Researcher: The target is a t-SNARE coiled-coil homology domain-containing protein.

Target sequence: MAELQLQMLLEEKIPSGKRALIESDQNLAQVTDFCEDNYIQATDKRKALEETKAHTTQPLASAAYQINALANKVLHLLDIQASQLRRMESSINHLSQTVDIHKEKVARRKIGILTTNKNTSRTHKIIATCKYGAPCKVYSKTF

Starting minibinder: DEDDEDFEEFIILISFIRKIQRFILGILEAAKENPTPSSIERIKSRLKSMLAYLPEAFRDFSDS

Here is the predicted structure of the unmutated complex.
């Protein structure tokens, strides 16, 4: 179920929404260029402004629709990805507990357990690092 | 010059809408790079905030 939803998002719904958004942006650019030229050359600036509003109403409404449509699809994608990551973390944590139990058994058989065993410390450090997402990409965008 | 100011404010609004379009395209590319759980929540929060703001950005045109 979730795999089918993800496949439809990645192969059909998001590419379609991306194309529609790009076309909307290109249309806004073309209409804006036309309206700027019309305003600069106009004798009656108030009339030219009203014409600009009239010519841009439908392109702006379309842009708002396409923004909302693609954003909601991206939110859905992110929800699916978060669920998948949580399942992967649970599997890794279970495996890590099994490894730690085995290492504790081995350490108990050796007299004079040493706290300087860096392989054991690095195993714990790696597990904690995976849990806290070491080398994360920064997903910040400037408006 | 009141007309010039009104026209410039309108063009700035259109430019802002186009910046939102580019922002979403950037978010989509970031989502393809297998983001971490914490980065996913930050991206979702920013996207929801932007969607909530979009209707307010259009209200100034109805006050003419």
């Amino acid at each position: 179920m979730a795999e089918l939803q993800l496949q439809m998002l990645l192969e059909e719904k998001i590419p379609s929404g991306k194309r529609a958004l790009i076309e909307s942006d290109q249309n806004l650019a073309q209409v804006t260029d036309f309206c700027e030229d019309n305003y600069i050359q106009a004798t009656d600036k108030r009339k030219a402004l009203e014409e600009t509003k009239a010519h841009t109403t439908q392109p702006l409404a379309s842009a708002a629709y396409q923004i909302n449509a693609l954003a909601n699809k991206v939110l859905h994608l992110l929800d699916i990805q978060a669920s998948q990551l949580r399942r992967m973390e649970s599997s890794i944590n279970h495996l890590s507990q099994t490894v730690d139990i085995h290492k504790e058994k081995v350490a108990r058989r050796k007299i004079g357990i040493l706290t300087t065993n860096k392989n054991t410390s690095r195993t714990h450090k790696i597990i904690a690092t995976c849990k806290y997402g070491a080398p994360c990409k920064v997903y910040s965008k400037t408006f | 010059d009141e007309d010039d100011e009104d026209f410039e404010e309108f063009i700035i609004l259109i430019s802002f809408i186009r910046k939102i379009q580019r922002f979403i395209l950037g978010i989509l590319e970031a989502a393809k790079e297998n983001p971490t759980p914490s980065s996913i929540e930050r991206i979702k929060s920013r996207l929801k905030s932007m969607l909530a703001y979009l209707p307010e950005a259009f209200r100034d045109f109805s006050d003419s």

Modeller: All structures here are predicted, and every binding outcome is computed from them rather than measured.

Researcher: The first trial changes binder Phe10 to Ser and Gln21 to Tyr. What happens?

Modeller: Predicted binding is far weaker. Phe10 lies against target Thr52, Lys53, Thr56 and Leu60, whereas serine only grazes the surface. Tyr21 reaches target Ile22 but gives up glutamine's hydrogen bond to Ser24. Either loss could matter.

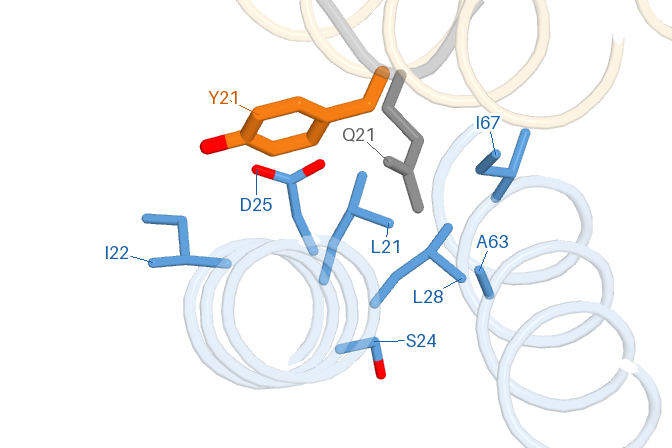
Gln21 to Tyr, with the old side chain gray, the new one orange, and target residues including Ile22, Ser24 and Asp25 blue. Each close-up shows one of several predicted models, with close polar atoms joined by dashes; a bond that most other predictions lack is treated as absent in the text.

Researcher: What about Arg18 to Ile?

Modeller: It scores level with the parent, the best design so far, which stays. Isoleucine keeps contact with target Leu28 but loses the salt bridge to Asp25. Binder Arg22 takes over that bridge, which may compensate.

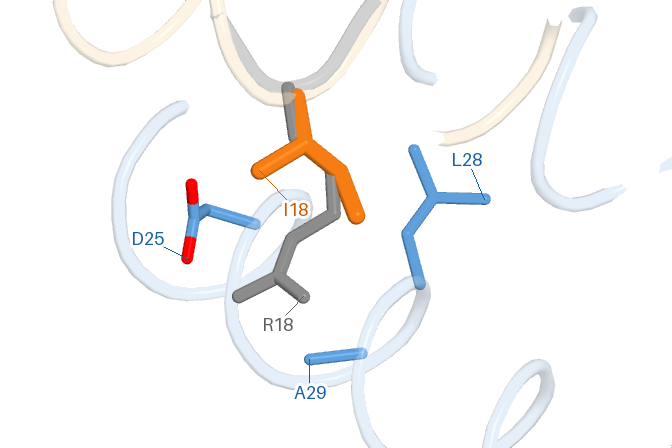
Arg18 to Ile beside target Asp25, Leu28 and Ala29.

Researcher: And Asp4 to Gly?

Modeller: Predicted binding hardly changes. The side-chain hydrogen bond to target Tyr39 disappears while the backbone one survives, so the carboxylate seems dispensable.

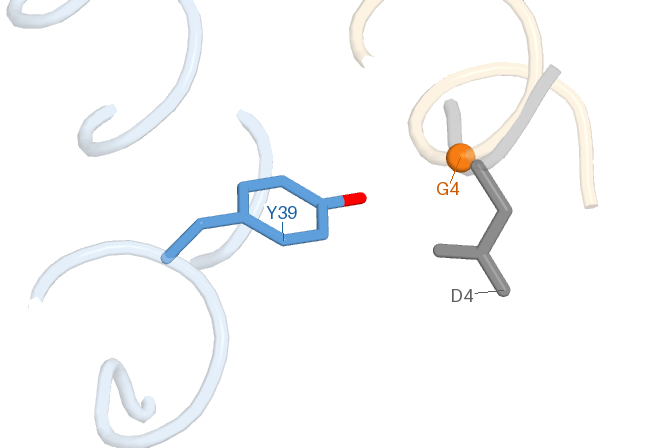
Asp4 to Gly near target Tyr39.

Researcher: How do Ile40 to Thr and Leu54 to Thr fare together?

Modeller: They are computed to be unfavorable. Position 40 keeps target Leu78 but loses Gln81 and Ala82, while position 54 leaves target Ala64 and only brushes Ile67. Small, polar threonines probably cover this largely nonpolar face poorly, though their effects cannot be separated.

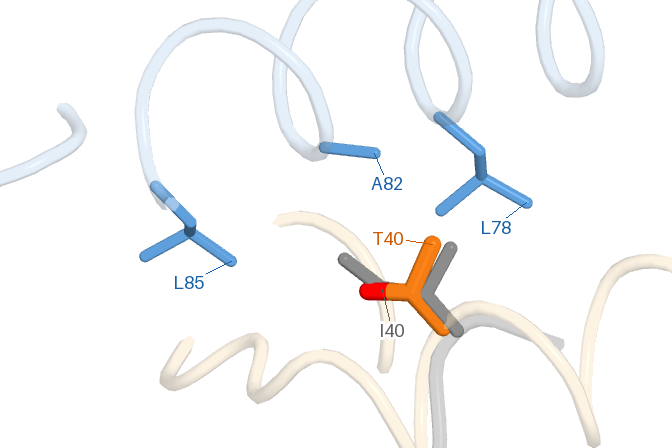
Ile40 to Thr near target Leu78, Ala82 and Leu85, with the old binder laid onto the new pose.

Researcher: What does Leu28 to Ala do?

Modeller: The variant scores about the same as the parent. Alanine loses target Ile14 and Val74, stays against Lys18 and picks up Leu70. Leucine's full bulk appears unnecessary here.

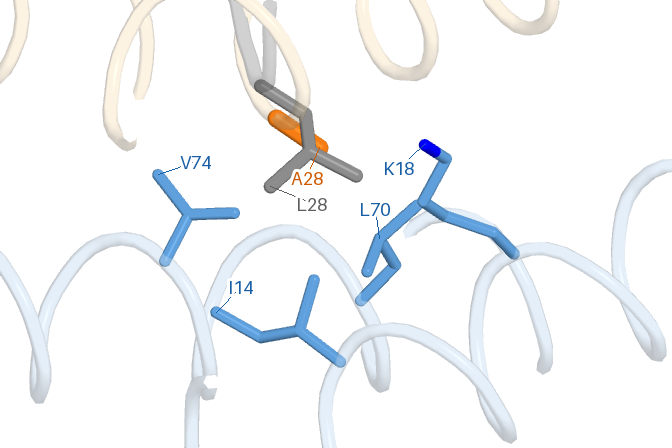
Leu28 to Ala among target Ile14, Lys18, Leu70 and Val74.

Researcher: And Arg46 to Leu with Leu54 to Phe?

Modeller: The pair is computed to be neutral. Neither residue at binder position 46 has a lasting target contact. Phe54 covers target Ala64 and Ile67 as leucine does, suggesting room for a larger hydrophobic group.

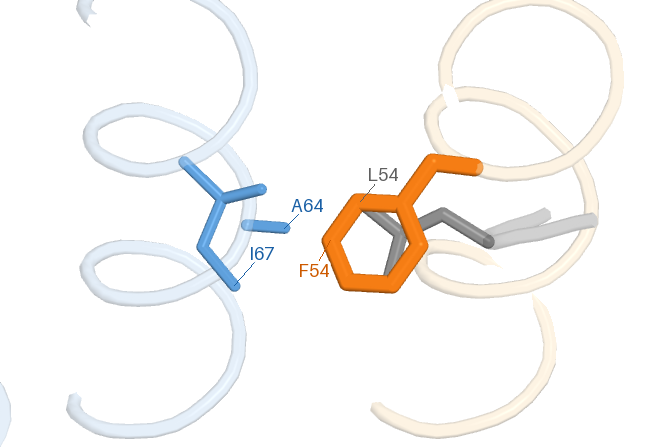
Leu54 to Phe beside target Ala64 and Ile67.

Researcher: What about binder Arg46 to Lys on its own?

Modeller: Predicted binding is essentially unchanged. Lysine preserves the positive charge and, like arginine, finds no consistent partner on the target.

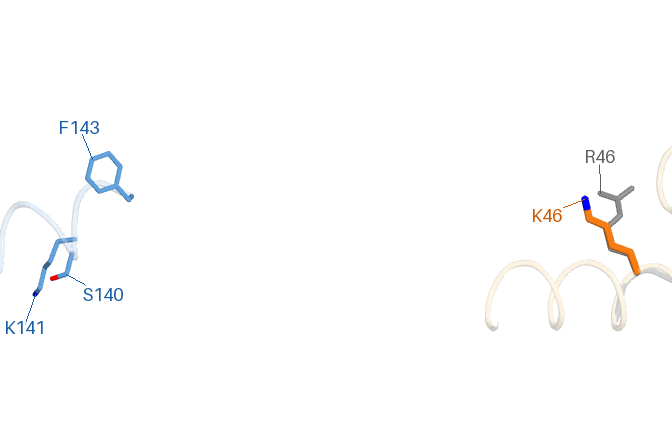
Arg46 to Lys with target Ser140, Lys141 and Phe143.

Researcher: How does Phe7 to Tyr compare?

Modeller: It roughly ties with the parent. The ring still rests against target Glu36, Tyr39 and Leu49, though no longer Thr52, and the added hydroxyl gains no hydrogen bond across the interface.

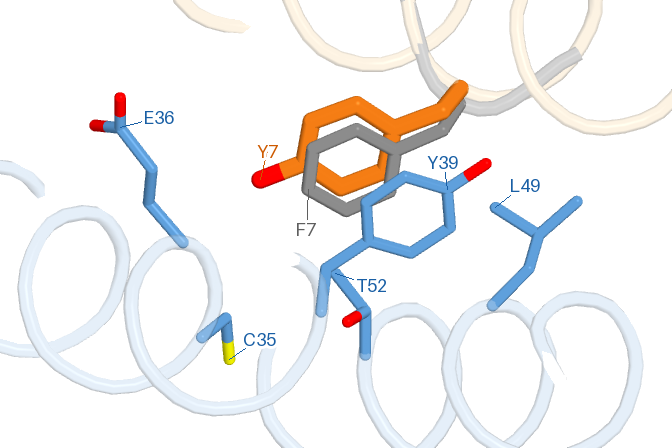
Phe7 to Tyr among target Glu36, Tyr39, Leu49 and Thr52.

Researcher: And Leu51 to Phe?

Modeller: The predicted effect is negligible. Both side chains meet target Asn68 and Ala71, so the ring fits without finding new partners. Some contacts elsewhere slip, including binder Lys48 with target Leu75.

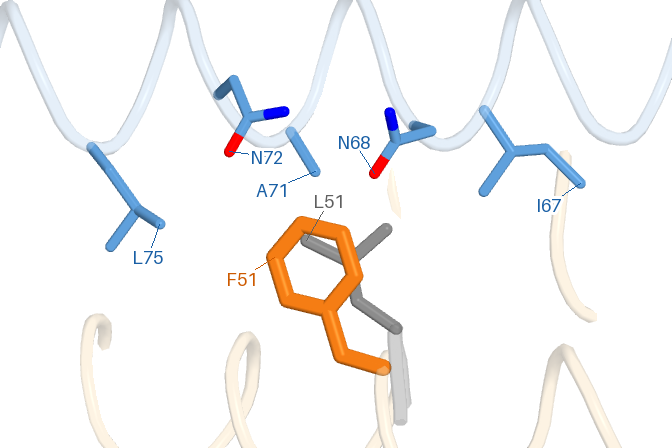
Leu51 to Phe near target Asn68, Ala71 and Leu75.

Researcher: What comes of Phe58 to Met?

Modeller: Predicted binding holds steady. Flexible, nonpolar methionine covers target Leu60 and Ala64 just as phenylalanine does, so an aromatic ring seems optional.

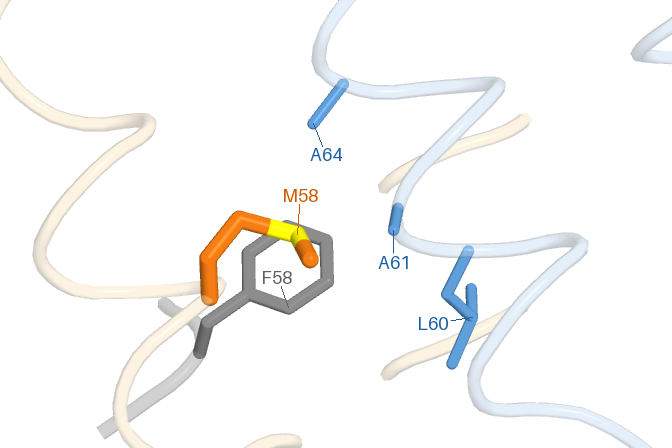
Phe58 to Met beside target Leu60, Ala61 and Ala64.

Researcher: And Ile43 to Phe?

Modeller: This mutation is predicted to improve binding and is carried forward. Both residues touch target Leu78. Elsewhere, binder Phe61 gains target Leu60, while contacts with target Leu21 and Ala64 are lost. The ring may fill space better, but the contacts do not clearly explain the gain.

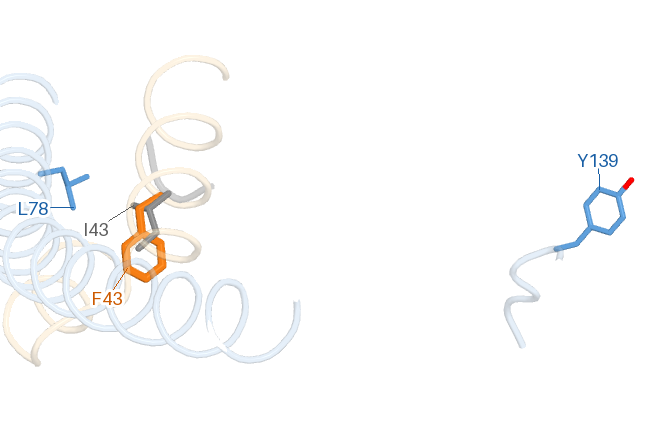
Ile43 to Phe with target Leu78 and Tyr139.

Researcher: On the Phe43 parent, what does Ala31 to Pro do?

Modeller: It scores below that parent. Alanine's backbone hydrogen bond to target Gln81 vanishes, and proline makes no lasting contact in its place. Proline lacks an amide hydrogen and constrains the backbone, so it may distort the end of the binder's first helix.

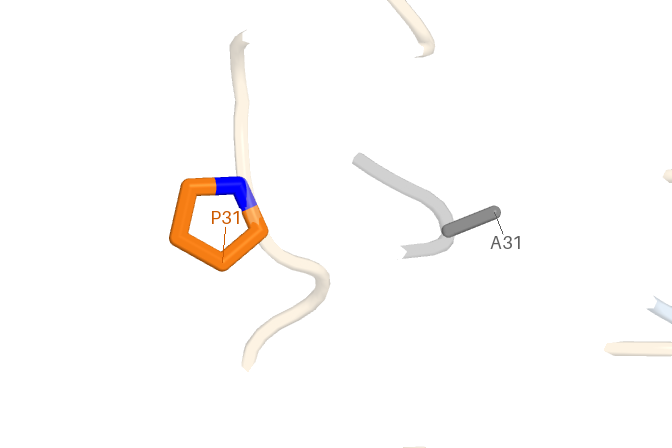
Ala31 to Pro, with the old binder laid onto the new pose and no target residue close enough to draw.

Researcher: What about Leu28 to Gln?

Modeller: Predicted binding is weaker. Glutamine hydrogen-bonds to target Lys18 and touches Leu77 but abandons Ile14 and Val74, and binder Ala31 loses its bond to target Gln81. Since alanine is tolerated on the earlier parent, a polar amide in nonpolar surroundings is a likelier cause than the missing leucine.

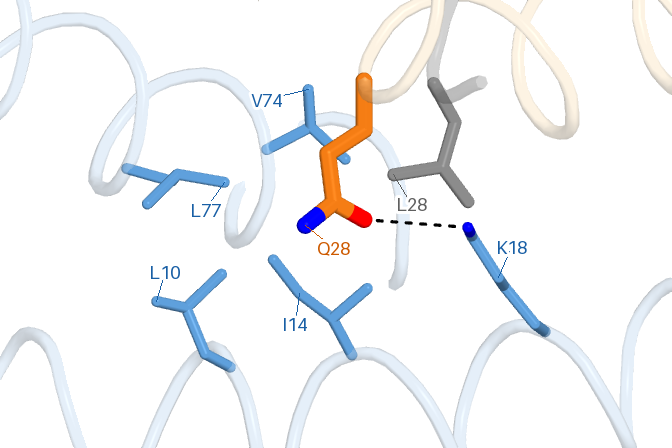
Leu28 to Gln among target Ile14, Lys18, Val74 and Leu77.

Researcher: How about Asp6 to Asn with Glu29 to Gln?

Modeller: Together they score on a par with the parent. The neutral amides give up salt bridges to target Arg46 and Lys18, respectively. Those pairings may contribute little, as is common where water competes for charged groups.

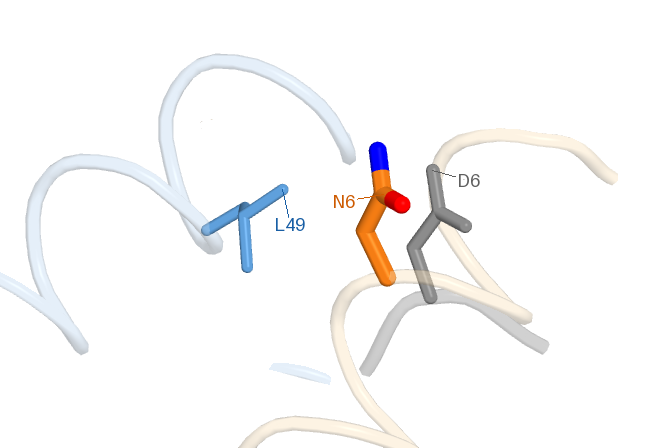
Asp6 to Asn near target Leu49, with the old binder laid onto the new pose.

Researcher: And Phe7 to Ser with Ile24 to Leu?

Modeller: Predicted binding is stronger, and both join Phe43 in the parent. Ser7 trades the ring's packing for a backbone hydrogen bond to target Tyr39. Where Ile24 touches target Ile67 and Leu70, Leu24 meets Leu21, Ser24, Asp25 and Ile67. The binder also shifts, bringing its Glu9 against target Leu49. The new seating may explain the gain, but neither mutation can be credited alone.

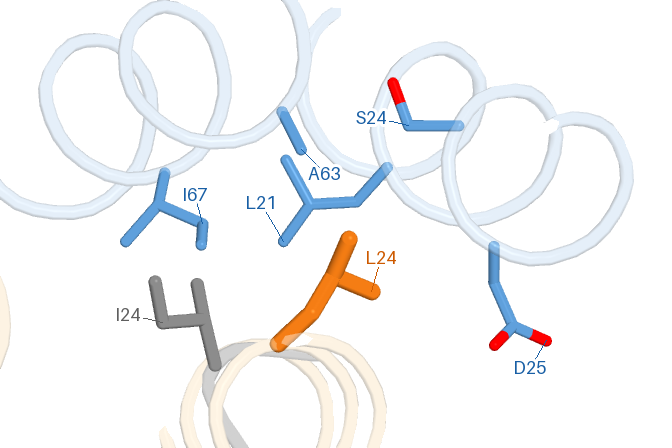
Ile24 to Leu among target Leu21, Ser24, Asp25 and Ile67, with the old binder laid onto the new pose.

Researcher: From there, what do Pro37 to Met and Lys48 to Met do?

Modeller: They score far below the parent. Pro37 ordinarily touches target Leu85, and Lys48 target Leu75, but the variant cannot be placed reliably, so its contacts are unknown. Losing a proline near the start of the second helix or a surface charge might matter; that is conjecture.

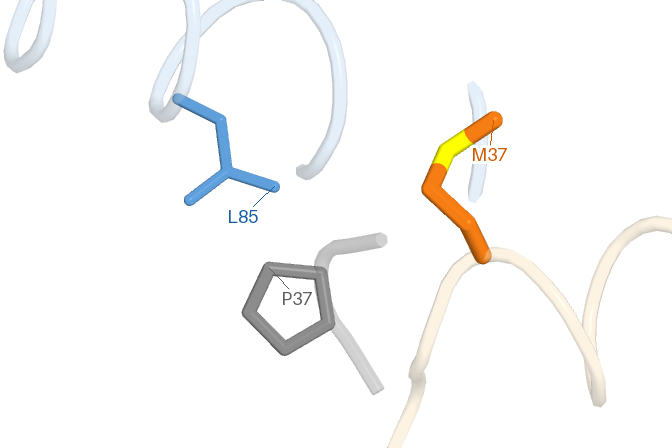
Pro37 to Met near target Leu85, with the variant laid onto the parent's pose.

Researcher: What about Glu9 to Trp with Ala31 to Glu?

Modeller: The pair is predicted to impair binding severely. Trp9 loses glutamate's contact with target Leu49 and its salt bridge to Lys53. Position 31 moves from target Leu70 to Leu77 and Gln81, hydrogen-bonding to the latter. The binder repositions, and its Asp6 and Ser7 lose their backbone bonds to target Tyr39. The new contacts apparently cannot offset this disruption.

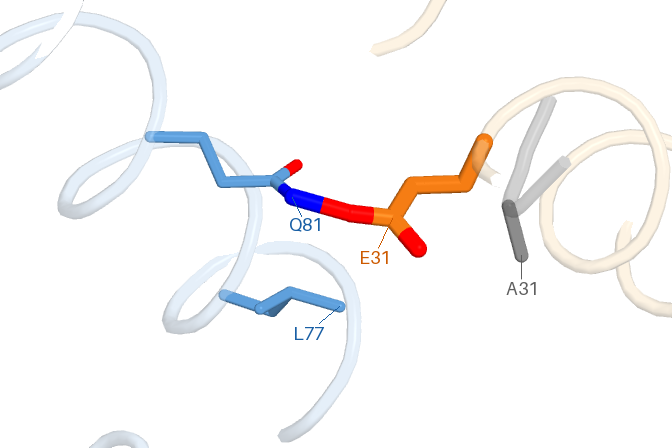
Ala31 to Glu beside target Leu77 and Gln81, with the old binder laid onto the new pose.

Researcher: And Phe23 to Ser with Ile40 to Gln?

Modeller: That trial is computed to be highly unfavorable. In the parent, Phe23 covers target Ile67, and Ile40 meets target Leu78 and Gln81. No trustworthy arrangement emerges for the variant. Making both hydrophobic positions polar plausibly weakens the packing of each helix.

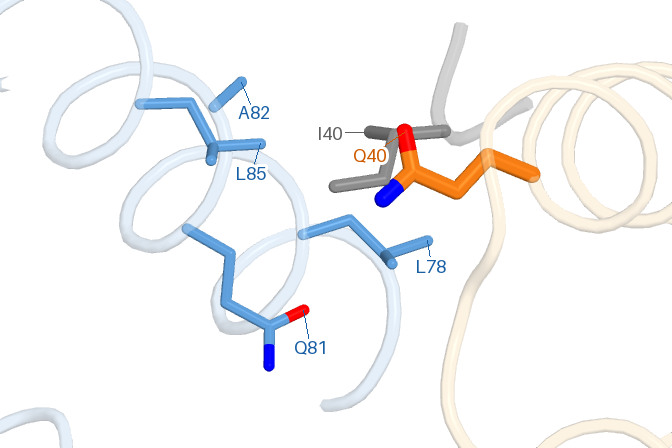
Ile40 to Gln near target Leu78, Gln81, Ala82 and Leu85, with the variant laid onto the parent's pose.

Researcher: Which design is best overall?

Modeller: The one carrying Phe7 to Ser, Ile24 to Leu and Ile43 to Phe. It scores far above the start, with a confidently predicted interface.

Final sequence: DEDDEDSEEFIILISFIRKIQRFLLGILEAAKENPTPSSIERFKSRLKSMLAYLPEAFRDFSDS

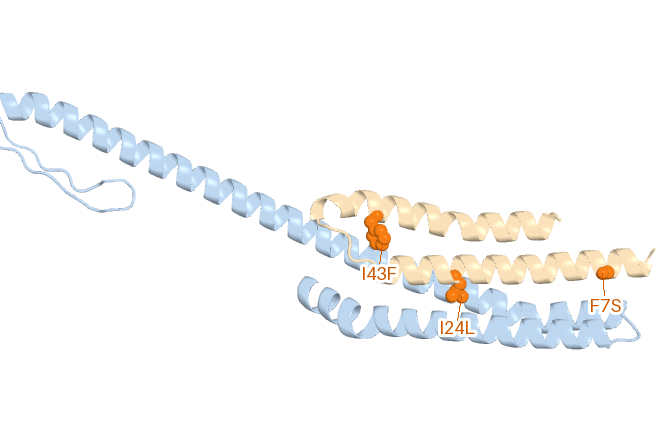
The final complex, with the target pale blue, the binder pale orange and side chains that differ from the start as orange spheres.

Researcher: What does this target want from a binder?

Modeller: The predictions favor a long hydrophobic face across both binder helices. On the first, Phe10 sits against target Tyr39 and Leu49, Leu24 spans target Leu21 and Ile67, and Leu28 meets target Leu21 and Ile22. On the second, Ile40 and Phe43 share target Leu78, with Phe preferred over Ile at 43. Binder positions 51, 54 and 58 suit sizeable nonpolar side chains along target Leu60 to Ala71.

Polar contacts accompany that face: the binder backbone at 6 and 7 bonds to target Tyr39, while binder Glu9, Arg18, Gln21 and Lys44 pair with target Lys53, Glu36, Asp25 and Asp79, respectively.

The predictions disfavor proline at binder position 31 and glutamine at 28. On the less certain evidence of paired mutations, they also argue against polar replacements at 10, 23, 40 and 54, and for keeping Glu9, Gln21, Ala31, Pro37 and Lys48.